# Designing a minibinder against a surfactin biosynthesis regulatory protein

The target was the siderophore (surfactin) biosynthesis regulatory protein of Halalkalibacterium halodurans.

Target sequence: MCLSSNVNQHNDTTVVVGTISSLHSRKEELYSYLSSDERQRAERMKSSVYAERFKLIRGYLRFLLSTVLALPPNQIHFTYGKYGKPIVENNDYFFNVSHAKDYFLIGLHETAVLGVDIECPRPFPPKVHPFFFHQDEINLLASVDPDQKMRLWLSLWTRKEALGKAVGEGLSSNIGKQSVLSDTIHYNGREYVLLTQHDPSYVKTICLEGKSVQ

Starting binder sequence: MDILDELLDEIDKVAAKNDGSLEELFDQFFDLVEDYADKLDEEELEKVYNRIFKNLEKAAARQERR

Folding the sequences together gives this model.
């Protein structure tokens, strides 16, 4: 079991961080798990590097889901939300996937909707675009020392991506306008909790939807 | 065609062919940046991010109208 940590709860969230290069030794197995639609999707990709990455990570996702759902990996059926987030058809088990460079991140939760995002530092911080950042975030980024900007940008970006994935909107204009400076977010009548963690090689964020209070 | 022009052209091609999600488009753009990032200076990367976010803004507007 490639479990690496528990996020925001002691026993219910599974978070796996791994390297895509480590999946190559299982390449034939993982490719065999793909559906026909996923094989066709990989064939439409213009880069063989992107296609291989997609197949390895999707195959590994199916492996993990097969263990928690007790289904053969190739019998797991996905449907897709408006913004492309895959969900398991006719099942309440939640998951989300992200990758950056050689790293992948998979979050699993039996009962709570979640979103995850992982990003690696760049040589220079990305531009702050008003469509994707709240004014308070823009002001904070402008106020920090230059050597802190990259990591702060990645923290904010992964928090917005993880929130958007948990909500199911992706990076919509409404998600961009939502400040993610707080670890607890109220969005569209629901509570979401953000956990951001720094590693020398990446920044990752896990977003969990809180349970509704009646 | 230099490295910057190649990347900007590839970003536009990815945007033009995308009929998938905004999340997929974002992932594809940032994968491209990862492939080129250590070959570009700061000014060049700013141009790349400007092009990426312009395309993402257009894609988001299209999806919100659906």

The site combined an aromatic patch (Phe124, Phe131, Phe132, Trp153 and Trp157), acidic residues (Asp117, Glu119 and Glu161) and many basic ones, including Lys46, Arg53, Arg122 and Lys127. The 66-residue binder had three helices and met the target mainly through the second and third. Nobody measured binding here: every structure and effect came from a structure prediction model.

## Pro123 and the aromatic patch

The first mutant carried A37Y, in binder helix 2, and the computed call was that binding went up. Alanine had rested against the target's Pro123, and tyrosine kept that contact. Elsewhere, the binder's Phe30 and Tyr49 gained packing on target Phe124, and Tyr49 also reached Pro125, although binder Asn50 lost its hydrogen bond to target Lys127. The larger ring may have helped seat the binder along this proline-rich loop. This mutant became the running best.

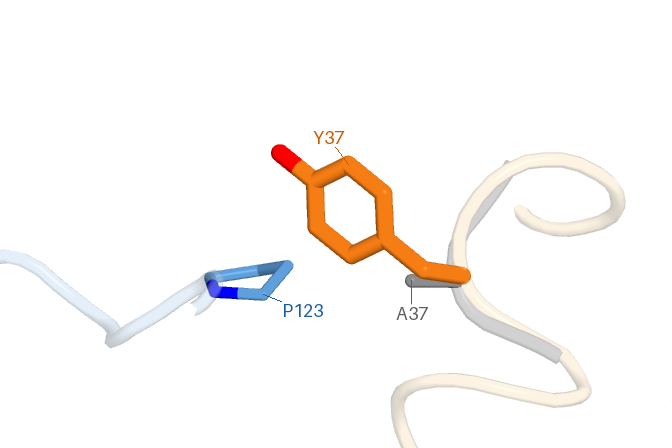
A37Y beside target Pro123, with the old binder laid onto the new pose; in the close-ups, the old side chain is gray, the new one orange and target residues blue. The close-ups each come from a single predicted structure, whose polar contacts are dashed; the discussion ignores those that don't recur across predictions.

When K58E was modeled, the stability of the complex was essentially unaffected. Neither lysine nor glutamate at this helix 3 position made a lasting contact with the target, which probably explained why reversing the charge mattered so little. The edit was not kept.

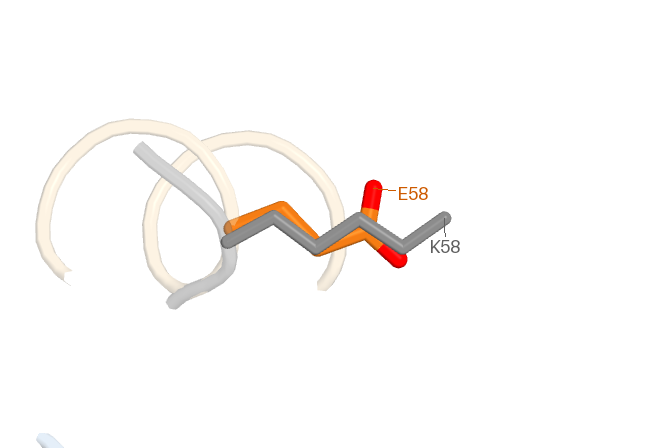
K58E, with no target residue near enough to be drawn.

The predicted outcome of F53S for engagement of the target was a large loss. The binder's Phe53, in helix 3, had nestled among target His129, Phe132, Trp153 and Trp157. With serine, the model could not place the binder reliably. A small hydroxyl side chain presumably could not replace a ring that covered so much aromatic surface, and Phe53 stayed.

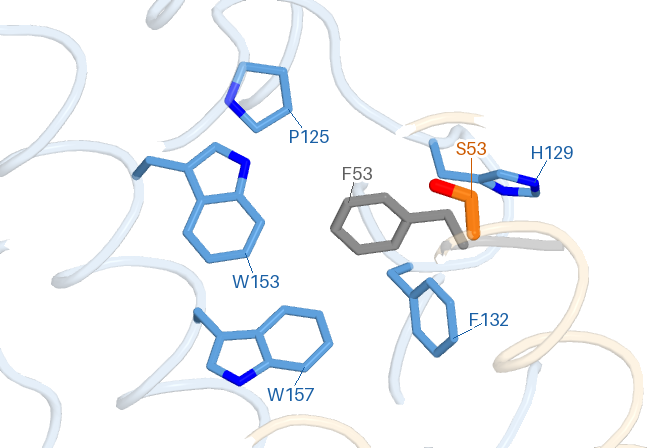
F53S laid onto the earlier design's pose, with target Pro125, His129, Phe132, Trp153 and Trp157.

Introducing E57K, one helical turn further on, gave no real shift in predicted binding. Glutamate had lain against target Phe131, and lysine touched both Phe131 and His129. Binder Phe30 took over a contact with target Trp153 from Phe53, while binder Glu46 lost a salt bridge to target Lys127. In this setting the gains and losses seemed to cancel, and the running best kept Glu57.

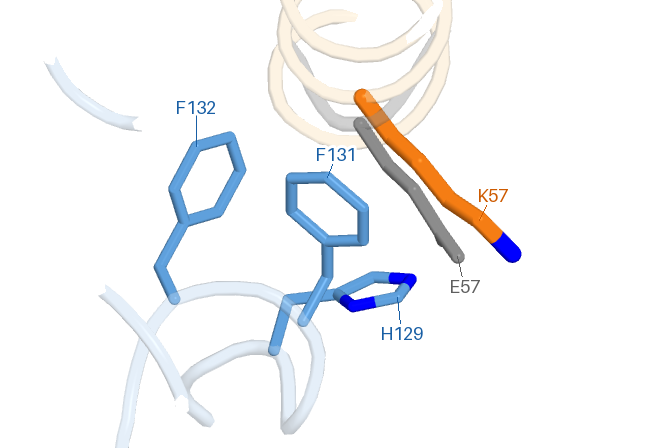
E57K with target His129, Phe131 and Phe132.

## Asp117, Glu161 and the surrounding surface

The F26R mutant was predicted to bind more avidly than the running best. In binder helix 2, Phe26 had packed against target Glu119, Phe124, Trp153 and Trp157. Arginine instead formed salt bridges with target Asp117 and Glu161, despite lying near the positive Lys165.

The pose shifted too. Binder Phe30 left target Phe124 for Glu119 and Trp157, and binder Asp27 met target Tyr50. Binder Glu23 lost a hydrogen bond to target Ser98 but escaped the like charge of Asp117. Pairing two carboxylates with a long positive side chain was apparently worth more than the old ring's packing. Arg26 was carried forward.

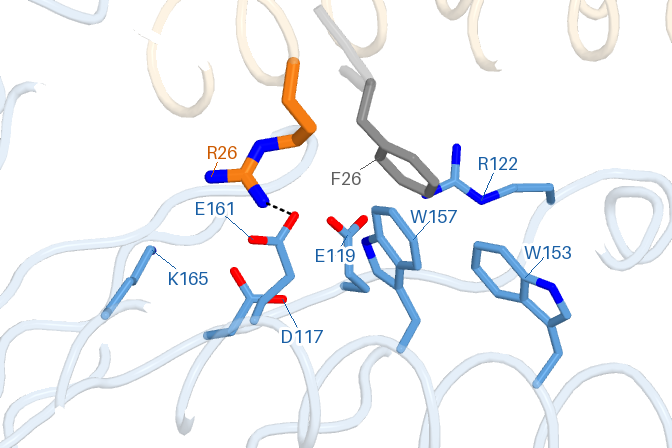
F26R among target Asp117, Glu119, Arg122, Trp153, Trp157, Glu161 and Lys165.

E57K was then tried in the binder containing Arg26, and the computed binding verdict was strongly unfavorable. Glu57 had still been resting on target Phe131, but the lysine mutant yielded no trustworthy pose and was dropped. The contacts did not reveal why, though the shifted pose may have left less tolerance here. An edit that looked harmless in one background could not be assumed harmless in the next.

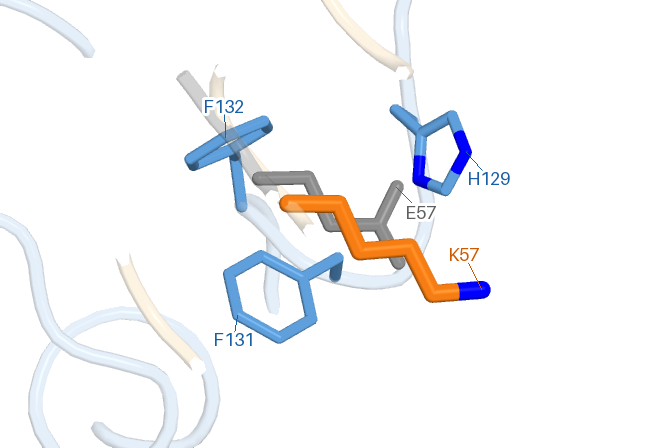
E57K in the Arg26 binder, with target His129, Phe131 and Phe132.

For the reversion Y37A, the model's call was that binding went down. By now the binder's Tyr37 lay against target Lys101, Arg122 and Pro123, and alanine held on to none of them. Binder Glu34 also lost its salt bridge to target Arg53 and its hydrogen bond to the Lys101 backbone. Together with the first mutant, this suggested that a large ring helped secure this end of helix 2. Tyr37 remained.

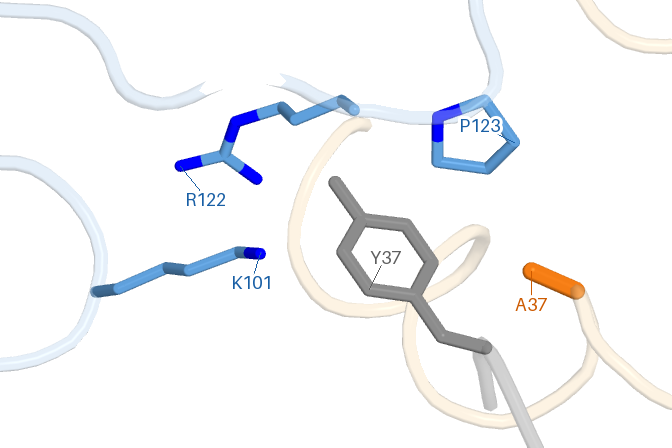
Y37A with target Lys101, Arg122 and Pro123.

## The basic rim and Ser173

When E10R was modeled, the complex was destabilized. Glu10, in binder helix 1, had only grazed target Lys46, and arginine found no stable partner. Further off, binder Asp31 lost a hydrogen bond to target His99, and binder Glu23 and Asp27 lost packing contacts. Turning a negative charge positive near a lysine may have cost some long-range attraction. The edit was discarded.

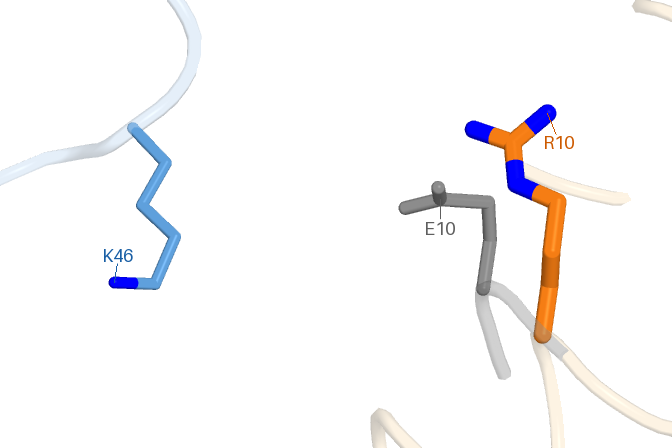
E10R near target Lys46.

The expected outcome of S21R for target engagement was a loss. Ser21, in the loop between binder helices 1 and 2, had brushed target Tyr83 and Gly84. Arginine brought its charge close to target Arg41, and binder Asp27 came off target Tyr50. Repulsion between the arginines was a plausible cause, and serine was retained.

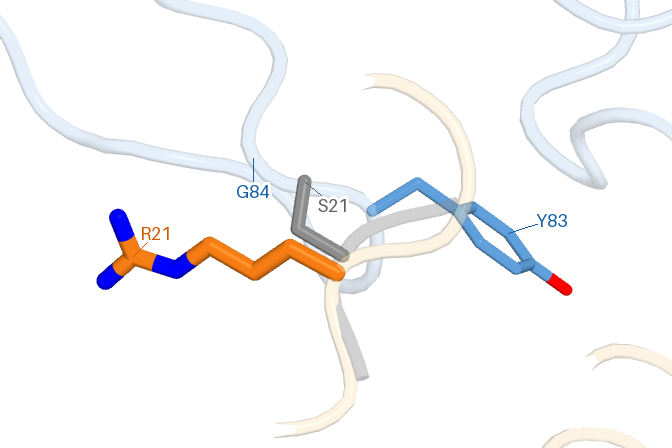
S21R near target Tyr83 and Gly84.

Introducing E64A, near the end of binder helix 3, produced a steep decline in predicted binding. Glutamate had packed against target Ser172 and Ser173 and hydrogen-bonded to both the backbone and side chain of Ser173. Alanine merely skimmed target Lys82 and Tyr83. Contacts along helix 2 were also rearranged, but the likeliest cause was the loss of a polar anchor that a methyl group could not supply. The edit was rejected.

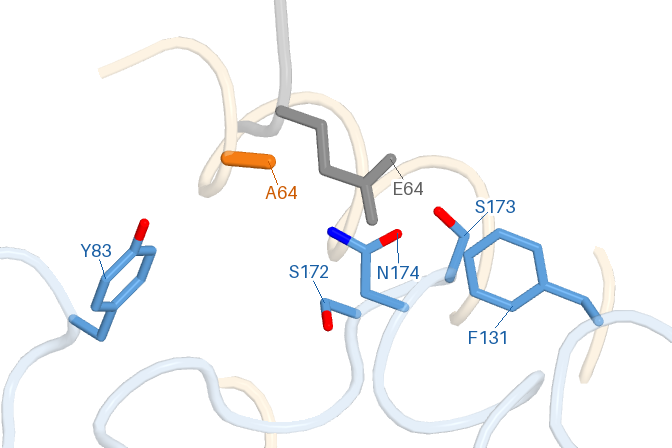
E64A with target Tyr83, Phe131, Ser172, Ser173 and Asn174.

The E64Y mutant was expected to bind far less avidly than the running best. In place of the hydrogen bonds from binder Glu64 to target Ser173, there was no dependable placement of the binder at all. Since neither a small side chain nor a bulky one with a hydroxyl had served, the position probably depended on the reach and geometry of the carboxylate. Glu64 stayed.

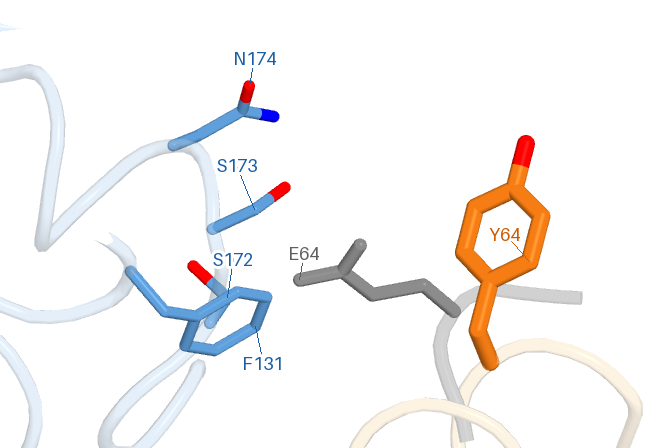
E64Y laid onto the earlier design's pose, with target Phe131, Ser172, Ser173 and Asn174.

## Around Trp157, Lys127 and Lys46

For F30T and E46D together, the predicted binding verdict was unfavorable. In binder helix 2, Phe30 had covered target Glu119, Arg122 and Trp157, whereas threonine made only a glancing contact with His99. In helix 3, Asp46 preserved the packing and salt bridge that Glu46 had made with target Lys127. The missing ring was therefore the more obvious suspect, but neither edit was tested alone. Neither was kept.

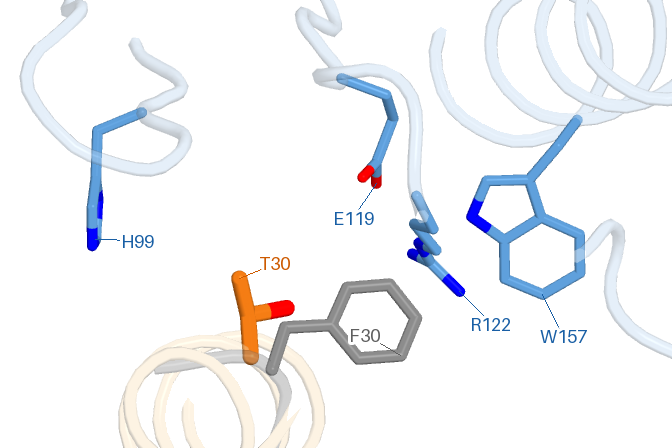
F30T, from the mutant also carrying E46D, with target His99, Glu119, Arg122 and Trp157.

The call for L45Y with L56Q, both in binder helix 3, was that predicted binding fell sharply. Tyr45 touched target Pro123 and Phe124, just as leucine had, and Gln56 still touched Phe132, so the contacts did not explain the result. Tyrosine might have crowded its neighbors, or the polar amide might have suited the aromatic patch poorly, but the blame could not be divided. Both leucines remained.

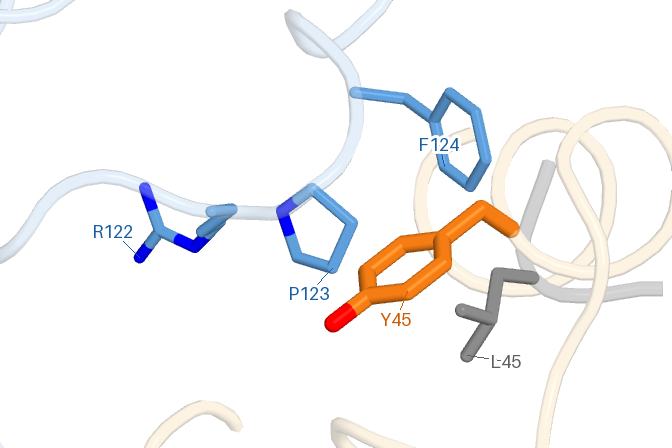
L45Y, from the mutant also carrying L56Q, with target Arg122, Pro123 and Phe124.

When K17D was modeled, the complex was stabilized. Lys17, in binder helix 1, had lain against the target's Lys46. Aspartate kept that contact, while binder Phe30 lost its packing on target Arg122. No new salt bridge appeared, so the benefit probably came from replacing a like charge with an opposite one beside the lysine. This mutant became the running best.

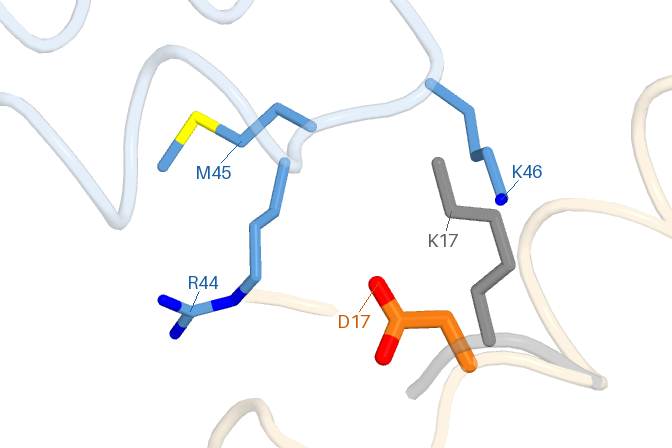
K17D with target Arg44, Met45 and Lys46.

The modeled outcome of E46V for engagement was a severe loss. The binder's Glu46 had packed against target Lys127 and formed a salt bridge with it, while valine hardly reached Pro125. Binder Asp27 also lost contact with target Tyr50 and His99, and binder Glu42 with target Phe124. Aspartate had earlier preserved the bridge, so the position seemed to favor an acid, although valine's poor helix propensity may also have contributed. Glu46 was retained.

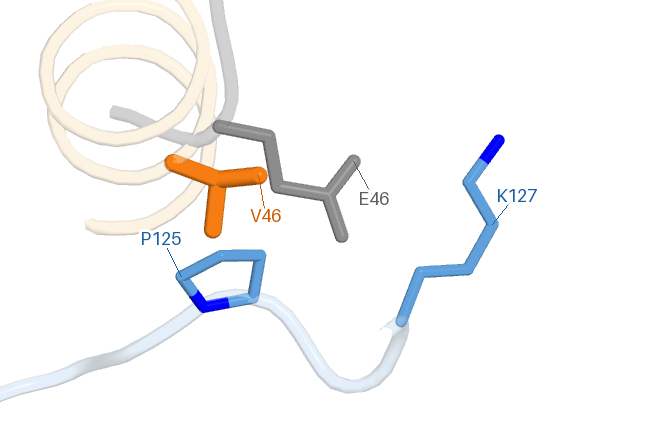
E46V with target Pro125 and Lys127.

Introducing D19E, in the loop after binder helix 1, brought a large decline in computed binding. Both acids only brushed target Arg44, and the sole change elsewhere was that binder Asp31 stopped packing on target His99. These contacts hardly accounted for so large an effect. Aspartate often shapes turns through local hydrogen bonds, which the longer glutamate may have been unable to reproduce. Asp19 stayed.

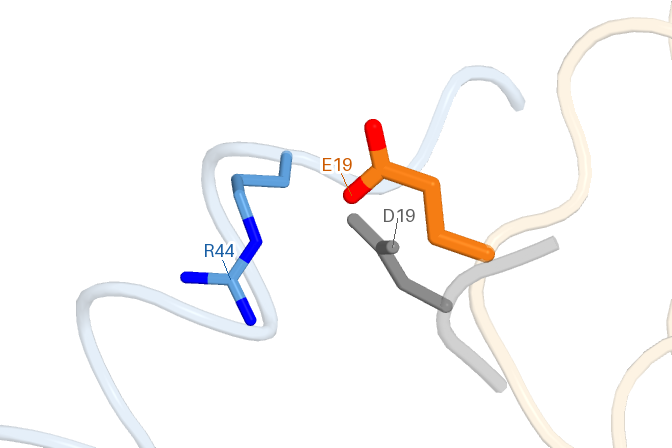
D19E near target Arg44.

## Phe131, Arg53 and Arg122

The E57Y mutant was predicted to bind much less avidly than the running best. The binder's Glu57 had lain on target Phe131, but tyrosine settled on Phe132, and binder Leu56 lost its own contact there. The ring seemed to displace existing packing rather than add to it. Lysine had also fared badly once Arg26 was present, suggesting that this pose left little freedom at position 57. The edit was dropped.

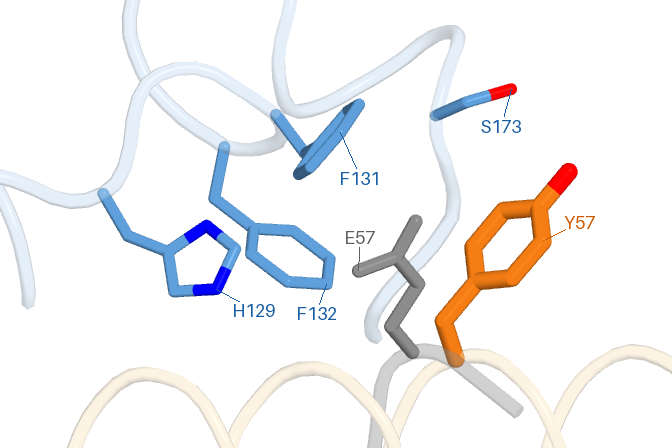
E57Y with target His129, Phe131, Phe132 and Ser173.

For A16S combined with E34D, the computed binding verdict was favorable. Position 16, in binder helix 1, had no persistent target contact as either residue. In helix 2, Glu34 had formed a salt bridge with target Arg53 and a hydrogen bond to the Lys101 backbone. The shorter Asp34 gave these up, still packed on Lys101 and paired with target Arg122, though it came near the negative Glu119.

Binder Asp35 took over the bridge to Arg53, and binder Tyr37 gained a hydrogen bond to Lys101. Binder Tyr49 regained target Pro125, while binder Glu23 lost packing on target Lys165. Giving each of the two arginines an aspartate partner may have helped, but the edits were never separated, so neither could be credited alone. Both were kept.

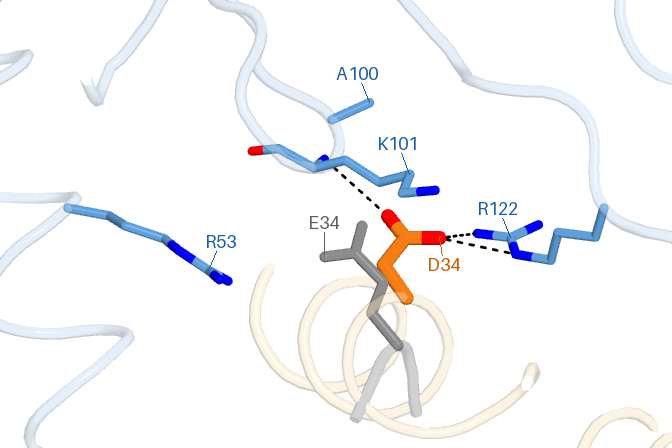
E34D, from the mutant also carrying A16S, with target Arg53, Ala100, Lys101 and Arg122.

## What the target wants from a binder

The best design overall carried A16S, K17D, F26R, E34D and A37Y. It was predicted to bind far better than the starting design, with a confidently modeled interface.

Final binder sequence: MDILDELLDEIDKVASDNDGSLEELRDQFFDLVDDYYDKLDEEELEKVYNRIFKNLEKAAARQERR

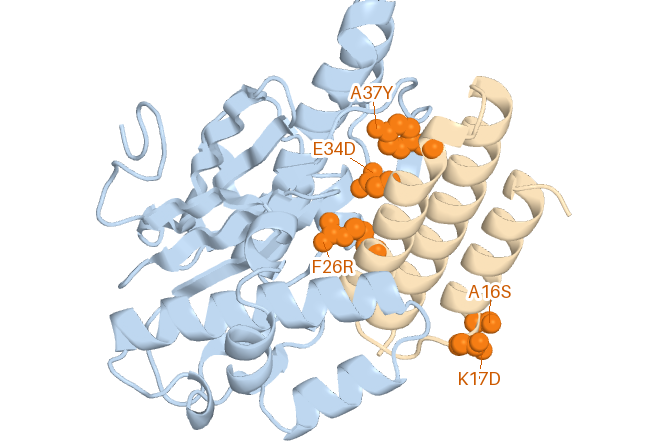
The final complex, with the target pale blue, the binder pale orange and side chains that differ from the start as orange spheres.

The predictions favored an aromatic core held between polar anchors. Binder position 53 needed a large hydrophobic side chain, here phenylalanine, against target Phe132, Trp153 and Trp157. Position 37 favored tyrosine beside target Lys101, Arg122 and Pro123. Phe30, Leu45 and Leu56 of the binder also looked worth keeping, although they were changed only in double mutants.

The favored anchors were arginine at binder position 26 for target Asp117 and Glu161, glutamate at 64 for target Ser173, and an acid at 46 beside target Lys127. Along the target's basic surface, the model preferred binder Asp17 next to Lys46, and the best design set its Asp31, Asp34 and Asp35 against Arg53 and Arg122.

The predictions argued against positive charge at binder positions 10, 17 and 21, against shrinking the rings at 37 and 53, and against replacing Glu64. Once Arg26 was in place, they also disfavored lysine or tyrosine at 57, and even the small step from aspartate to glutamate at 19.